Mutating a minibinder against 5-carboxymethyl-2-hydroxymuconate Delta-isomerase

The target is 5-carboxymethyl-2-hydroxymuconate Delta-isomerase from Actinomycetota.

Target sequence: MPHLIIEYSANVTARVDAHALVDALHDAALATGVAPVDALRTRAAARDVYAVGDRHPDNAFVAVTARFGAGRSDSDRRRVVDALMAALDDALGDARETMMLSVEYQDIDPAQRVNQNNLRPLIAARGRDGS

Starting binder sequence: SRRAERLLGEASRLILRFAAGEASAEEVRRFFREAERALPDKEVSDFFYQVLLRLKEAKRRLGHEPAARERLRRFFRILIASGREARINIAARQ

Co-folded model of the target and the binder:
Amino acid sequence: MPHLIIEYSANVTARVDAHALVDALHDAALATGVAPVDALRTRAAARDVYAVGDRHPDNAFVAVTARFGAGRSDSDRRRVVDALMAALDDALGDARETMMLSVEYQDIDPAQRVNQNNLRPLIAARGRDGS
Amino acid sequence: SRRAERLLGEASRLILRFAAGEASAEEVRRFFREAERALPDKEVSDFFYQVLLRLKEAKRRLGHEPAARERLRRFFRILIASGREARINIAARQ
Repeated sequence: MPHLIIEYSANVTARVDAHALVDALHDAALATGVAPVDALRTRAAARDVYAVGDRHPDNAFVAVTARFGAGRSDSDRRRVVDALMAALDDALGDARETMMLSVEYQDIDPAQRVNQNNLRPLIAARGRDGS
Repeated sequence: SRRAERLLGEASRLILRFAAGEASAEEVRRFFREAERALPDKEVSDFFYQVLLRLKEAKRRLGHEPAARERLRRFFRILIASGREARINIAARQ
């Protein structure tokens, strides 16, 4: 089950719309084919208390964690992280010049989770309506 | 496969034409739809990834010119949208 977790220093919102950032990363992950639309969930949180590098007030960070079910290939994992970084570059544009950016991939151990996805049948029904 | 290799060559040329303002967004969307139809389903995700790598290289080489940089960002957005559409189409066939 795929999660995208976005954390950023609060000074990022002066430069980019957080909703647009969430949408850009969500769409990029869907485009890889590794993250199915009926299971992918994406969220972002601002961090009000932070220190970045030498602490210049313009220094910012954006950190993305992709937490996906175990069993995907190394090439699938690379596709996800590369697509997410490309989406960050696109969404942030020149603003990224004062930012530390990171994307990492974490496997979810199936023995250590419980999943109840009640949206799957609803999303399937909406797809049959022609889009 | 040989077909995927040919399509990747076509993609590289299309990226350059698009960066130069010599191709439309509709041309790019049509190319991706045709590529998805021409490739076995199992090769489609890797094809889109290989195009992403080609686009990343094009941004590195041509991004000094602001208009080309902006056109390459538009290409990226079409690439993402087309990849999502391809995944929907593949799922519908299964």

All the structures and binding effects described here are computed, and none has been measured.

1. The first step is Leu52Met, in the binder's third helix, where the leucine rests against the target's Ala83. Swapped into the starting design, this mutation greatly boosts predicted binding, and it is carried forward. The methionine keeps the contact with Ala83 and also reaches the target's Asp82. Its longer, unbranched side chain probably settles more easily along this stretch of target helix.

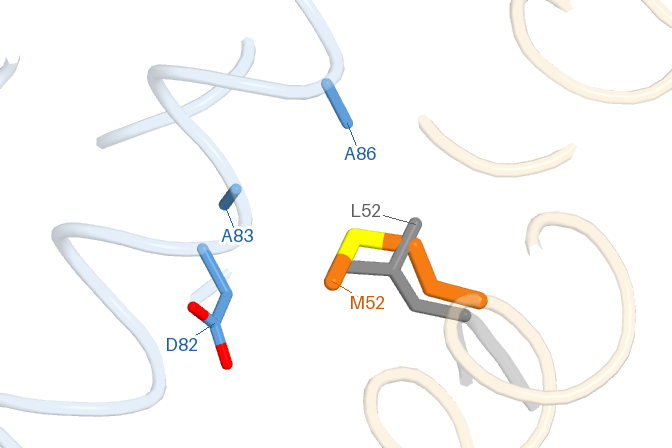
Leu52Met beside the target's Asp82, Ala83 and Ala86, with the old side chain in gray, the new one in orange and target residues in blue. Here and below, any dashes link polar atoms that lie close in one sampled model; only those that persist from model to model count as bonds in the text.

2. Gln50Glu changes a third-helix residue that has no lasting contact with the target. If it is introduced, the predicted verdict is a large impairment, so Gln50 stays. The glutamate does not engage the target either, and the contacts leave the result unexplained.

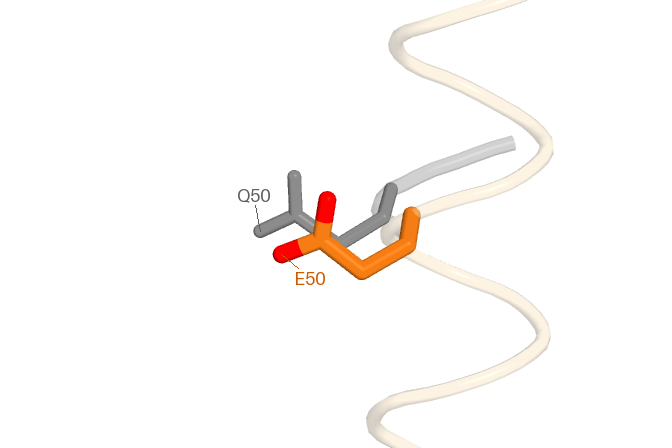
Gln50Glu, with no target residue near enough to be drawn.

3. Ser45Ile and Ile80Val come together. The binder's Ser45, in the third helix, hydrogen bonds to the backbone of the target's Thr32, while Ile80, in the fourth, lies against the target's Asp27, Ala28 and Ala31. This variant is one to drop, as it is predicted to bind far worse. It cannot be placed reliably on the target. Extra bulk at 45 or a shorter reach at 80 could be responsible, and this step cannot separate them.

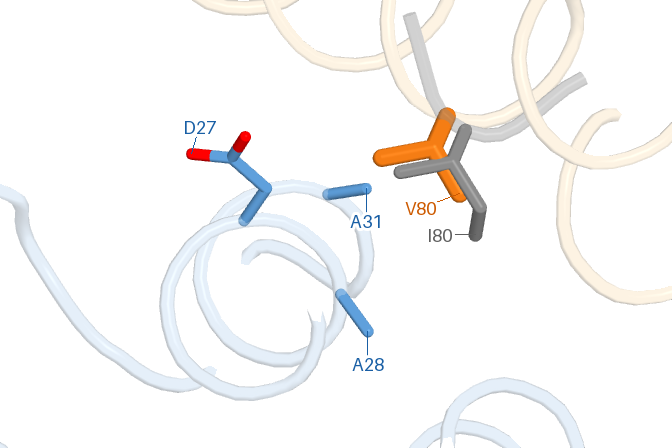
Ile80Val with the target's Asp27, Ala28 and Ala31.

4. Phe76Tyr adds a hydroxyl to a fourth-helix ring that sits on the target's Ala86, Ala87 and Asp90. The variant's predicted grip is far looser than before, and Phe76 is retained. No trustworthy arrangement of the complex emerges. Alanine methyl groups offer a hydroxyl nothing to bond with, so I suspect this patch tolerates polar atoms poorly.

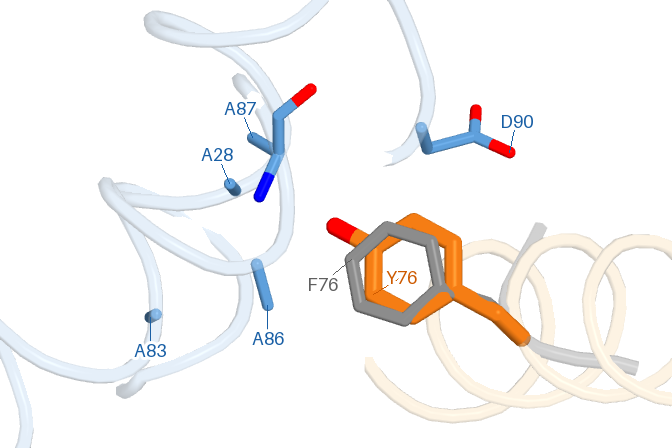
Phe76Tyr among the target's Ala28, Ala83, Ala86, Ala87 and Asp90.

5. Ser45Glu replaces the serine that bonds to the target's Thr32 backbone. The variant is predicted to engage the target far less strongly than the best design so far, and it is discarded. Its position on the target is uncertain, so there are no new contacts to read. A long, charged side chain may simply be too much to accommodate where the serine sits.

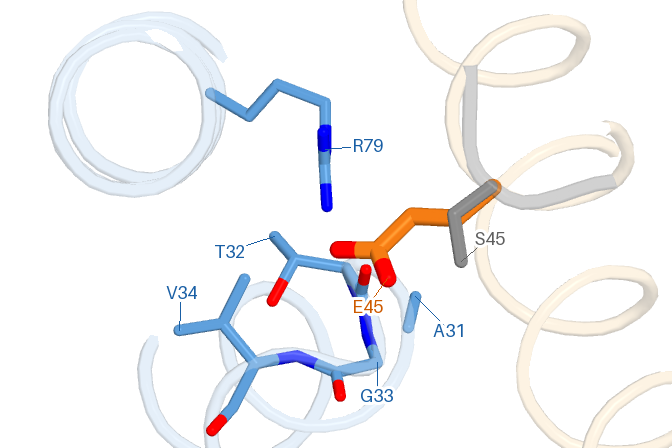
Ser45Glu, laid onto the earlier design's pose, near the target's Ala31, Thr32, Gly33, Val34 and Arg79.

6. Arg87Met alters a fourth-helix residue that leans on the target's Gly33, in a loop. Swapped into the best design so far, it improves predicted binding and is kept alongside Met52. The methionine covers the target's Ala31 and Thr32 as well as Gly33, and the binder's Ile88 now meets the target's Val37. A flexible, uncharged chain probably suits these small residues better than arginine does. The gain comes even though the binder's Ser45 loses its bond to the Thr32 backbone and its Arg69 loses a salt bridge to the target's Asp94, so neither link seems essential.

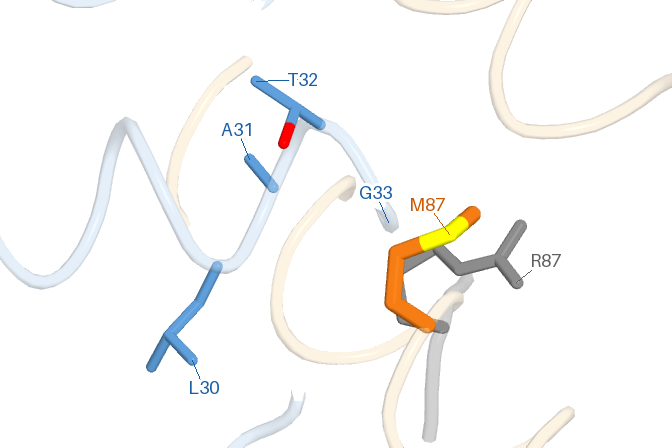
Arg87Met against the target's Leu30, Ala31, Thr32 and Gly33.

7. Tyr49Gln is paired with Ile88Val. The binder's Tyr49, in the third helix, lies across the target's Arg79 and Asp82 and hydrogen bonds to the latter; Ile88, in the fourth, touches the target's Val37. With both introduced, the prediction is a large impairment, and neither is kept. The glutamine preserves the Arg79 contact and the hydrogen bond but no longer lies against Asp82, and the valine falls short of Val37. The binder's Ser45 regains its bond to the target's Thr32 and meets Arg79, and its Met52 reaches the target's Ala86, yet these do not compensate. Lost packing is a plausible cause, though I cannot assign it to either mutation.

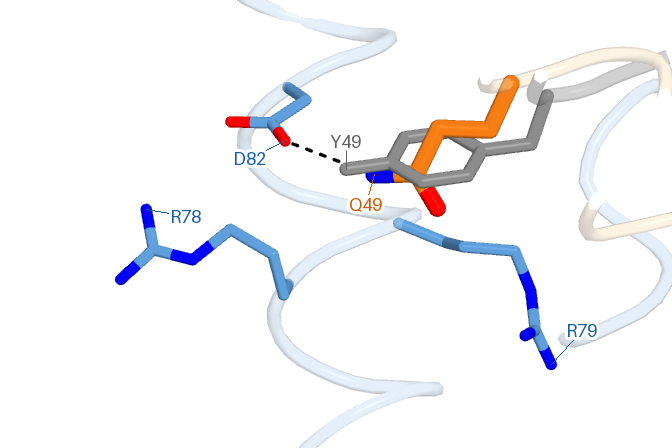
Tyr49Gln beside the target's Arg78, Arg79 and Asp82.

8. Phe76Arg replaces the ring lying on the target's Ala86, Ala87 and Asp90. This one is a drop, with far worse predicted binding. The model finds no dependable way to seat the variant. Arginine could in principle pair with Asp90, but covering the alanines with a nonpolar surface appears to matter more.

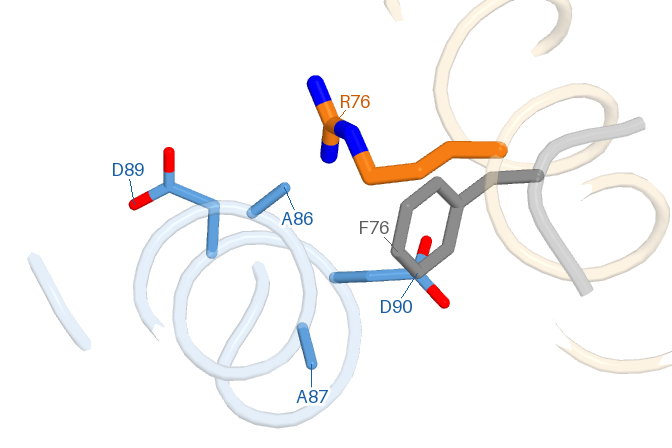
Phe76Arg with the target's Ala86, Ala87, Asp89 and Asp90.

9. Gln94Arg changes the binder's last residue, which lies in a loop and makes no sustained contact with the target. The predicted grip is about as tight as before, so the glutamine stays. The arginine finds no regular partner either, as one might expect at a chain end outside the interface.

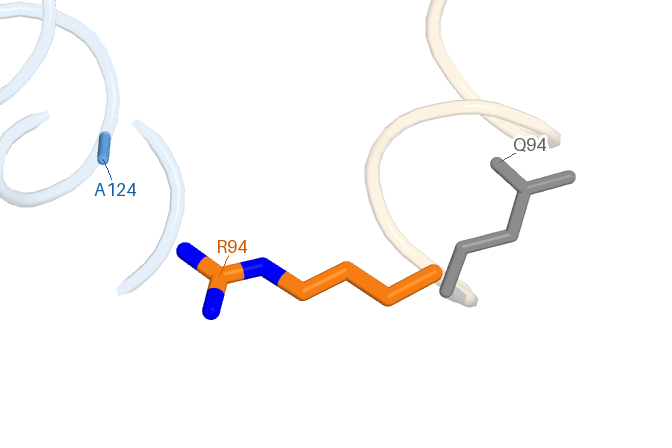
Gln94Arg near the target's Ala124.

10. Lys56Arg swaps one positive side chain for another in the third helix, where the lysine has no persistent target contact. The variant is predicted to engage the target about as strongly as the best design so far, and it is not adopted. The arginine only grazes the target's Asp82. The charges are complementary, but so glancing an approach seems to add little.

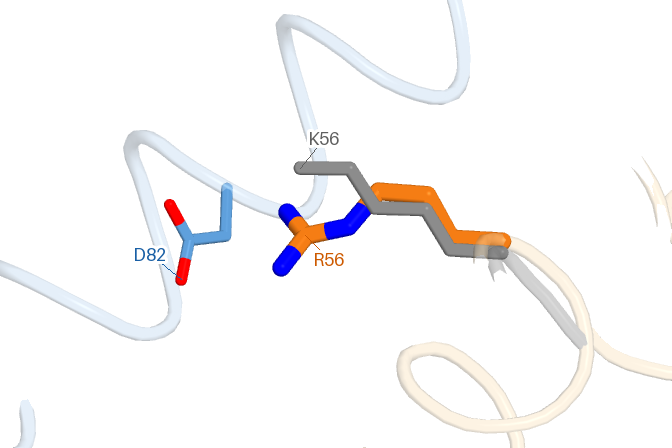
Lys56Arg and the target's Asp82.

11. Ser45Pro and Asp46Tyr change neighbors early in the third helix. In the best design so far, Ser45 hydrogen bonds to the target's Arg79, and Asp46 just brushes the same residue. Swapped in together, the mutations boost predicted binding, and both join Met52 and Met87. The proline lightly touches the target's Thr32 and Arg79, while the tyrosine has no lasting contact. The binder's Met87 also lets go of the target's Thr32, and its Ile88 of Val37, so the contacts do not explain the gain. Proline is compact and often comfortable near the start of a helix, but the credit belongs only to the pair.

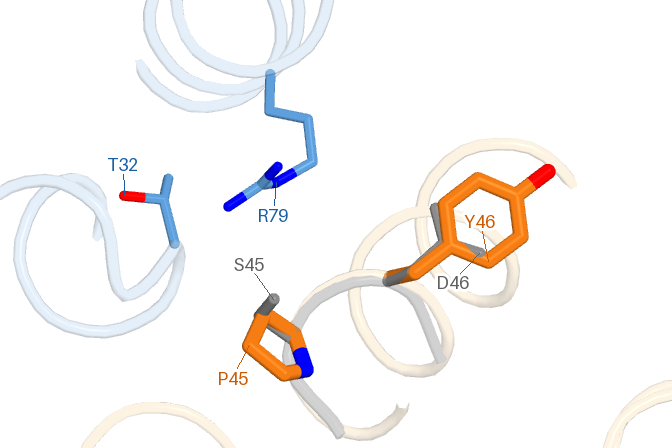
Ser45Pro and Asp46Tyr beside the target's Thr32 and Arg79.

12. Ala58Val enlarges a third-helix residue that does not engage the target. If it is introduced, predicted binding is impaired, and Ala58 stays. The valine makes no regular target contact either. Any explanation must be indirect, perhaps that a beta-branched side chain is less at home in a helix than alanine.

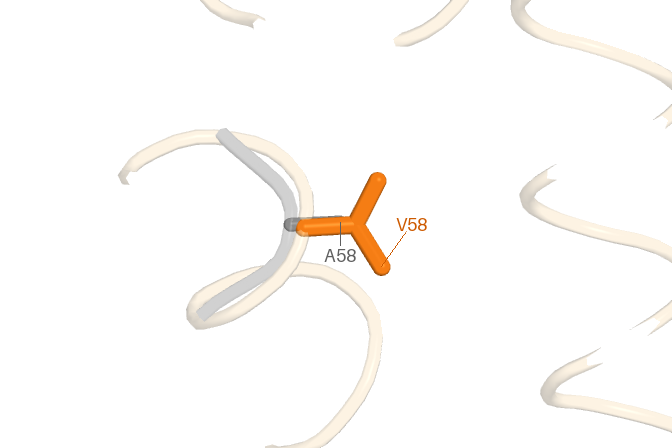
Ala58Val, with no target residue close enough to show.

13. Phe76His puts a different ring in place of the one covering the target's Ala86, Ala87 and Asp90. The variant is predicted to bind far worse and is dropped. Its placement on the target is unreliable. Histidine is aromatic but smaller and more polar, which suggests, as tyrosine did, that a ring alone is not enough here.

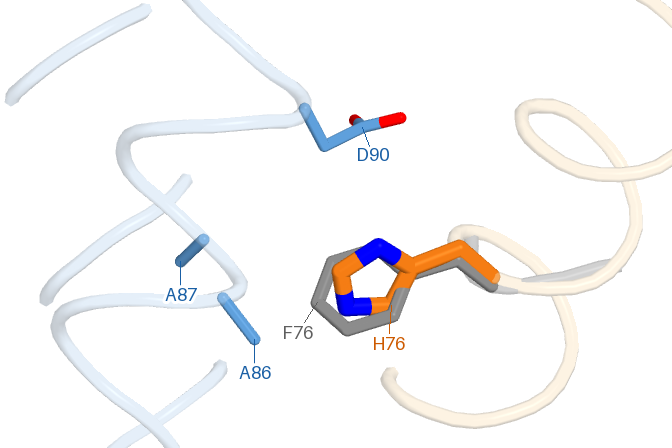
Phe76His, laid onto the earlier design's pose, with the target's Ala86, Ala87 and Asp90.

14. Arg73Tyr and Phe76Ser both fall in the fourth helix. Arg73 forms a salt bridge with the target's Asp90 and hydrogen bonds to its backbone, while Phe76 covers that aspartate, Ala86 and Ala87. The variant's predicted grip is much looser than before, and both mutations are discarded. The tyrosine now hydrogen bonds to the target's Arg96 and the serine to Asp90. The binder's Lys59 also pairs with Asp90 and its Met52 reaches Ala86, but its Arg77 loses a salt bridge to Asp90 and its Ile80 leaves the target's Ala31. The new links apparently cannot replace the original packing and charge pairing, though each mutation's share is unknown.

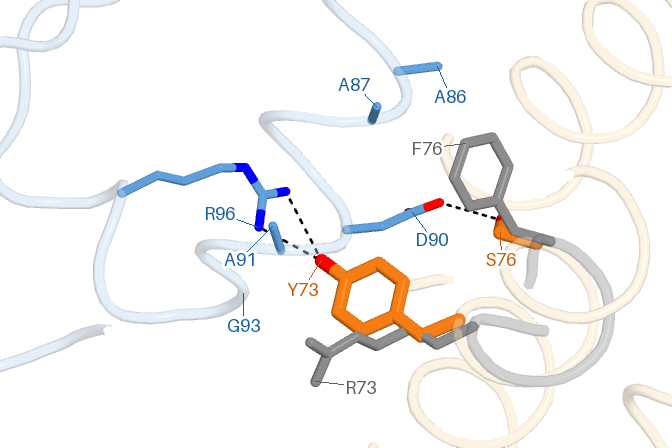
Arg73Tyr and Phe76Ser with the target's Ala86, Ala87, Asp90, Ala91, Gly93 and Arg96.

15. Arg73Glu reverses the charge of the residue that holds the target's Asp90 by both side chain and backbone. The variant is predicted to engage the target far more weakly than the best design so far, so Arg73 remains. The glutamate only skims Asp90, and the binder's Arg69 ends up near the like-charged target Arg96. Losing the arginine's bonds is the likely cause, perhaps compounded by repulsion.

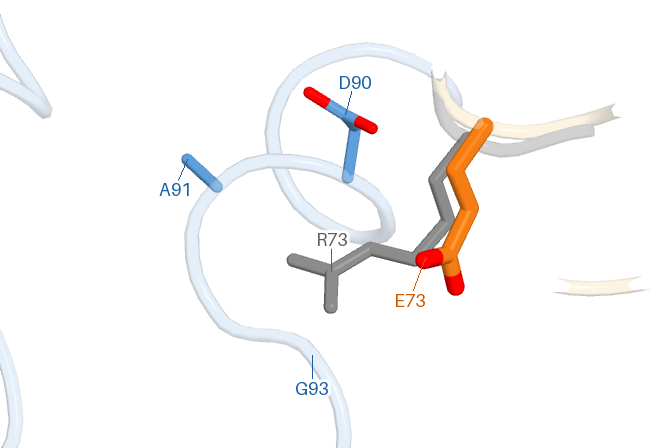
Arg73Glu next to the target's Asp90, Ala91 and Gly93.

16. Gly83Phe adds a ring in the fourth helix, where the glycine makes only faint contact with the target's Ala31. Swapped into the best design so far, it severely impairs predicted binding and is left behind. No convincing bound arrangement is found. The glycine probably lets the binder's helix come close to the target, leaving too little room for a ring.

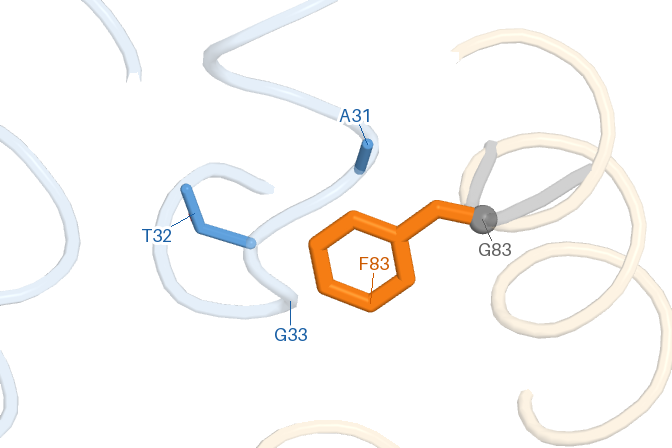
Gly83Phe, laid onto the earlier design's pose, by the target's Ala31, Thr32 and Gly33.

17. Arg73Tyr now appears alone, replacing the arginine bonded to the target's Asp90 while Phe76 stays in place. The predicted verdict is a large impairment, and the mutation is not kept. The binder shifts on the target, and the tyrosine has no stable partner. This mutation is therefore damaging even without Phe76Ser. Since neutral and negative replacements both fare badly, the arginine's hold on Asp90 probably helps fix the binder's position.

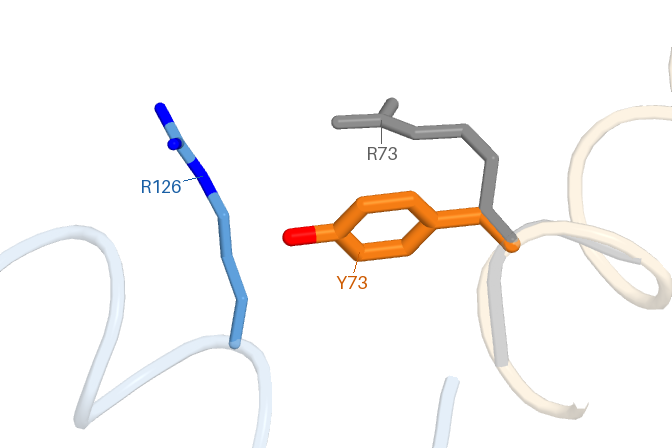
Arg73Tyr, with the old binder laid onto the new pose, near the target's Arg126.

18. Met87His replaces the methionine resting on the target's Ala31 and Gly33. It is a drop, predicted to bind far worse. The variant has no well-defined position on the target. Both arginine and methionine offer a long, flexible chain here, and a shorter, rigid, polar ring may be unable to follow the same surface.

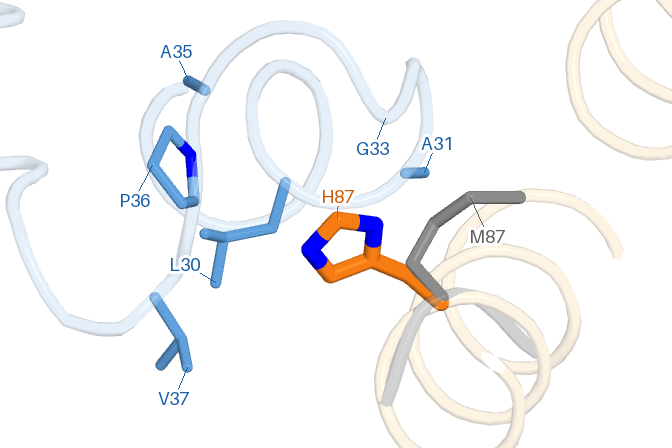
Met87His, laid onto the earlier design's pose, with the target's Leu30, Ala31, Gly33, Ala35, Pro36 and Val37.

The best design overall is the one from step 11, carrying Ser45Pro, Asp46Tyr, Leu52Met and Arg87Met. It is predicted to bind far better than the starting design, and its interface is modelled with confidence.

Final binder sequence: SRRAERLLGEASRLILRFAAGEASAEEVRRFFREAERALPDKEVPYFFYQVMLRLKEAKRRLGHEPAARERLRRFFRILIASGREAMINIAARQ

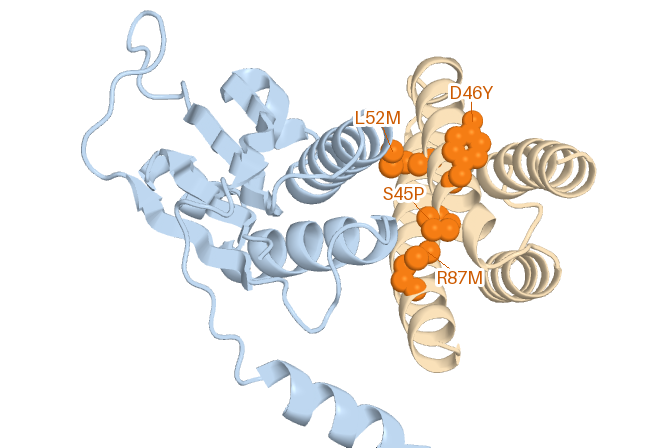
The whole final complex, with the target in pale blue, the binder in pale orange and the side chains that differ from the start as orange spheres.

For this target, the predictions favor nonpolar side chains over its alanine-rich helices, with polar partners for the aspartates alongside. The binder's Phe76 covers the target's Ala86, Ala87 and Asp90, and every more polar replacement tried fares badly. Flexible methionines are favored at 52, over the target's Asp82 and Ala83, and at 87, over its Ala31 and Gly33. The target's Asp90 is best met by arginine at binder position 73, with Arg77 also forming a salt bridge. The binder's Tyr49 spans the target's Arg79 and Asp82, and its Ile80 lies on Asp27, Ala28 and Ala31; both look worth keeping, though each was changed only in a pair. The binder's Arg84, never varied, rests against the target's Asp27 and Leu30.

The predictions also favor a compact residue at binder position 45, best seen as proline together with Tyr46, and glycine over a bulky ring at 83. They argue against glutamate at 45 or 73, tyrosine at 73 and histidine at 87. Even positions that do not touch the target deserve care, since glutamate at 50 and valine at 58 both weaken predicted binding, while arginine at 56 or 94 brings no clear benefit.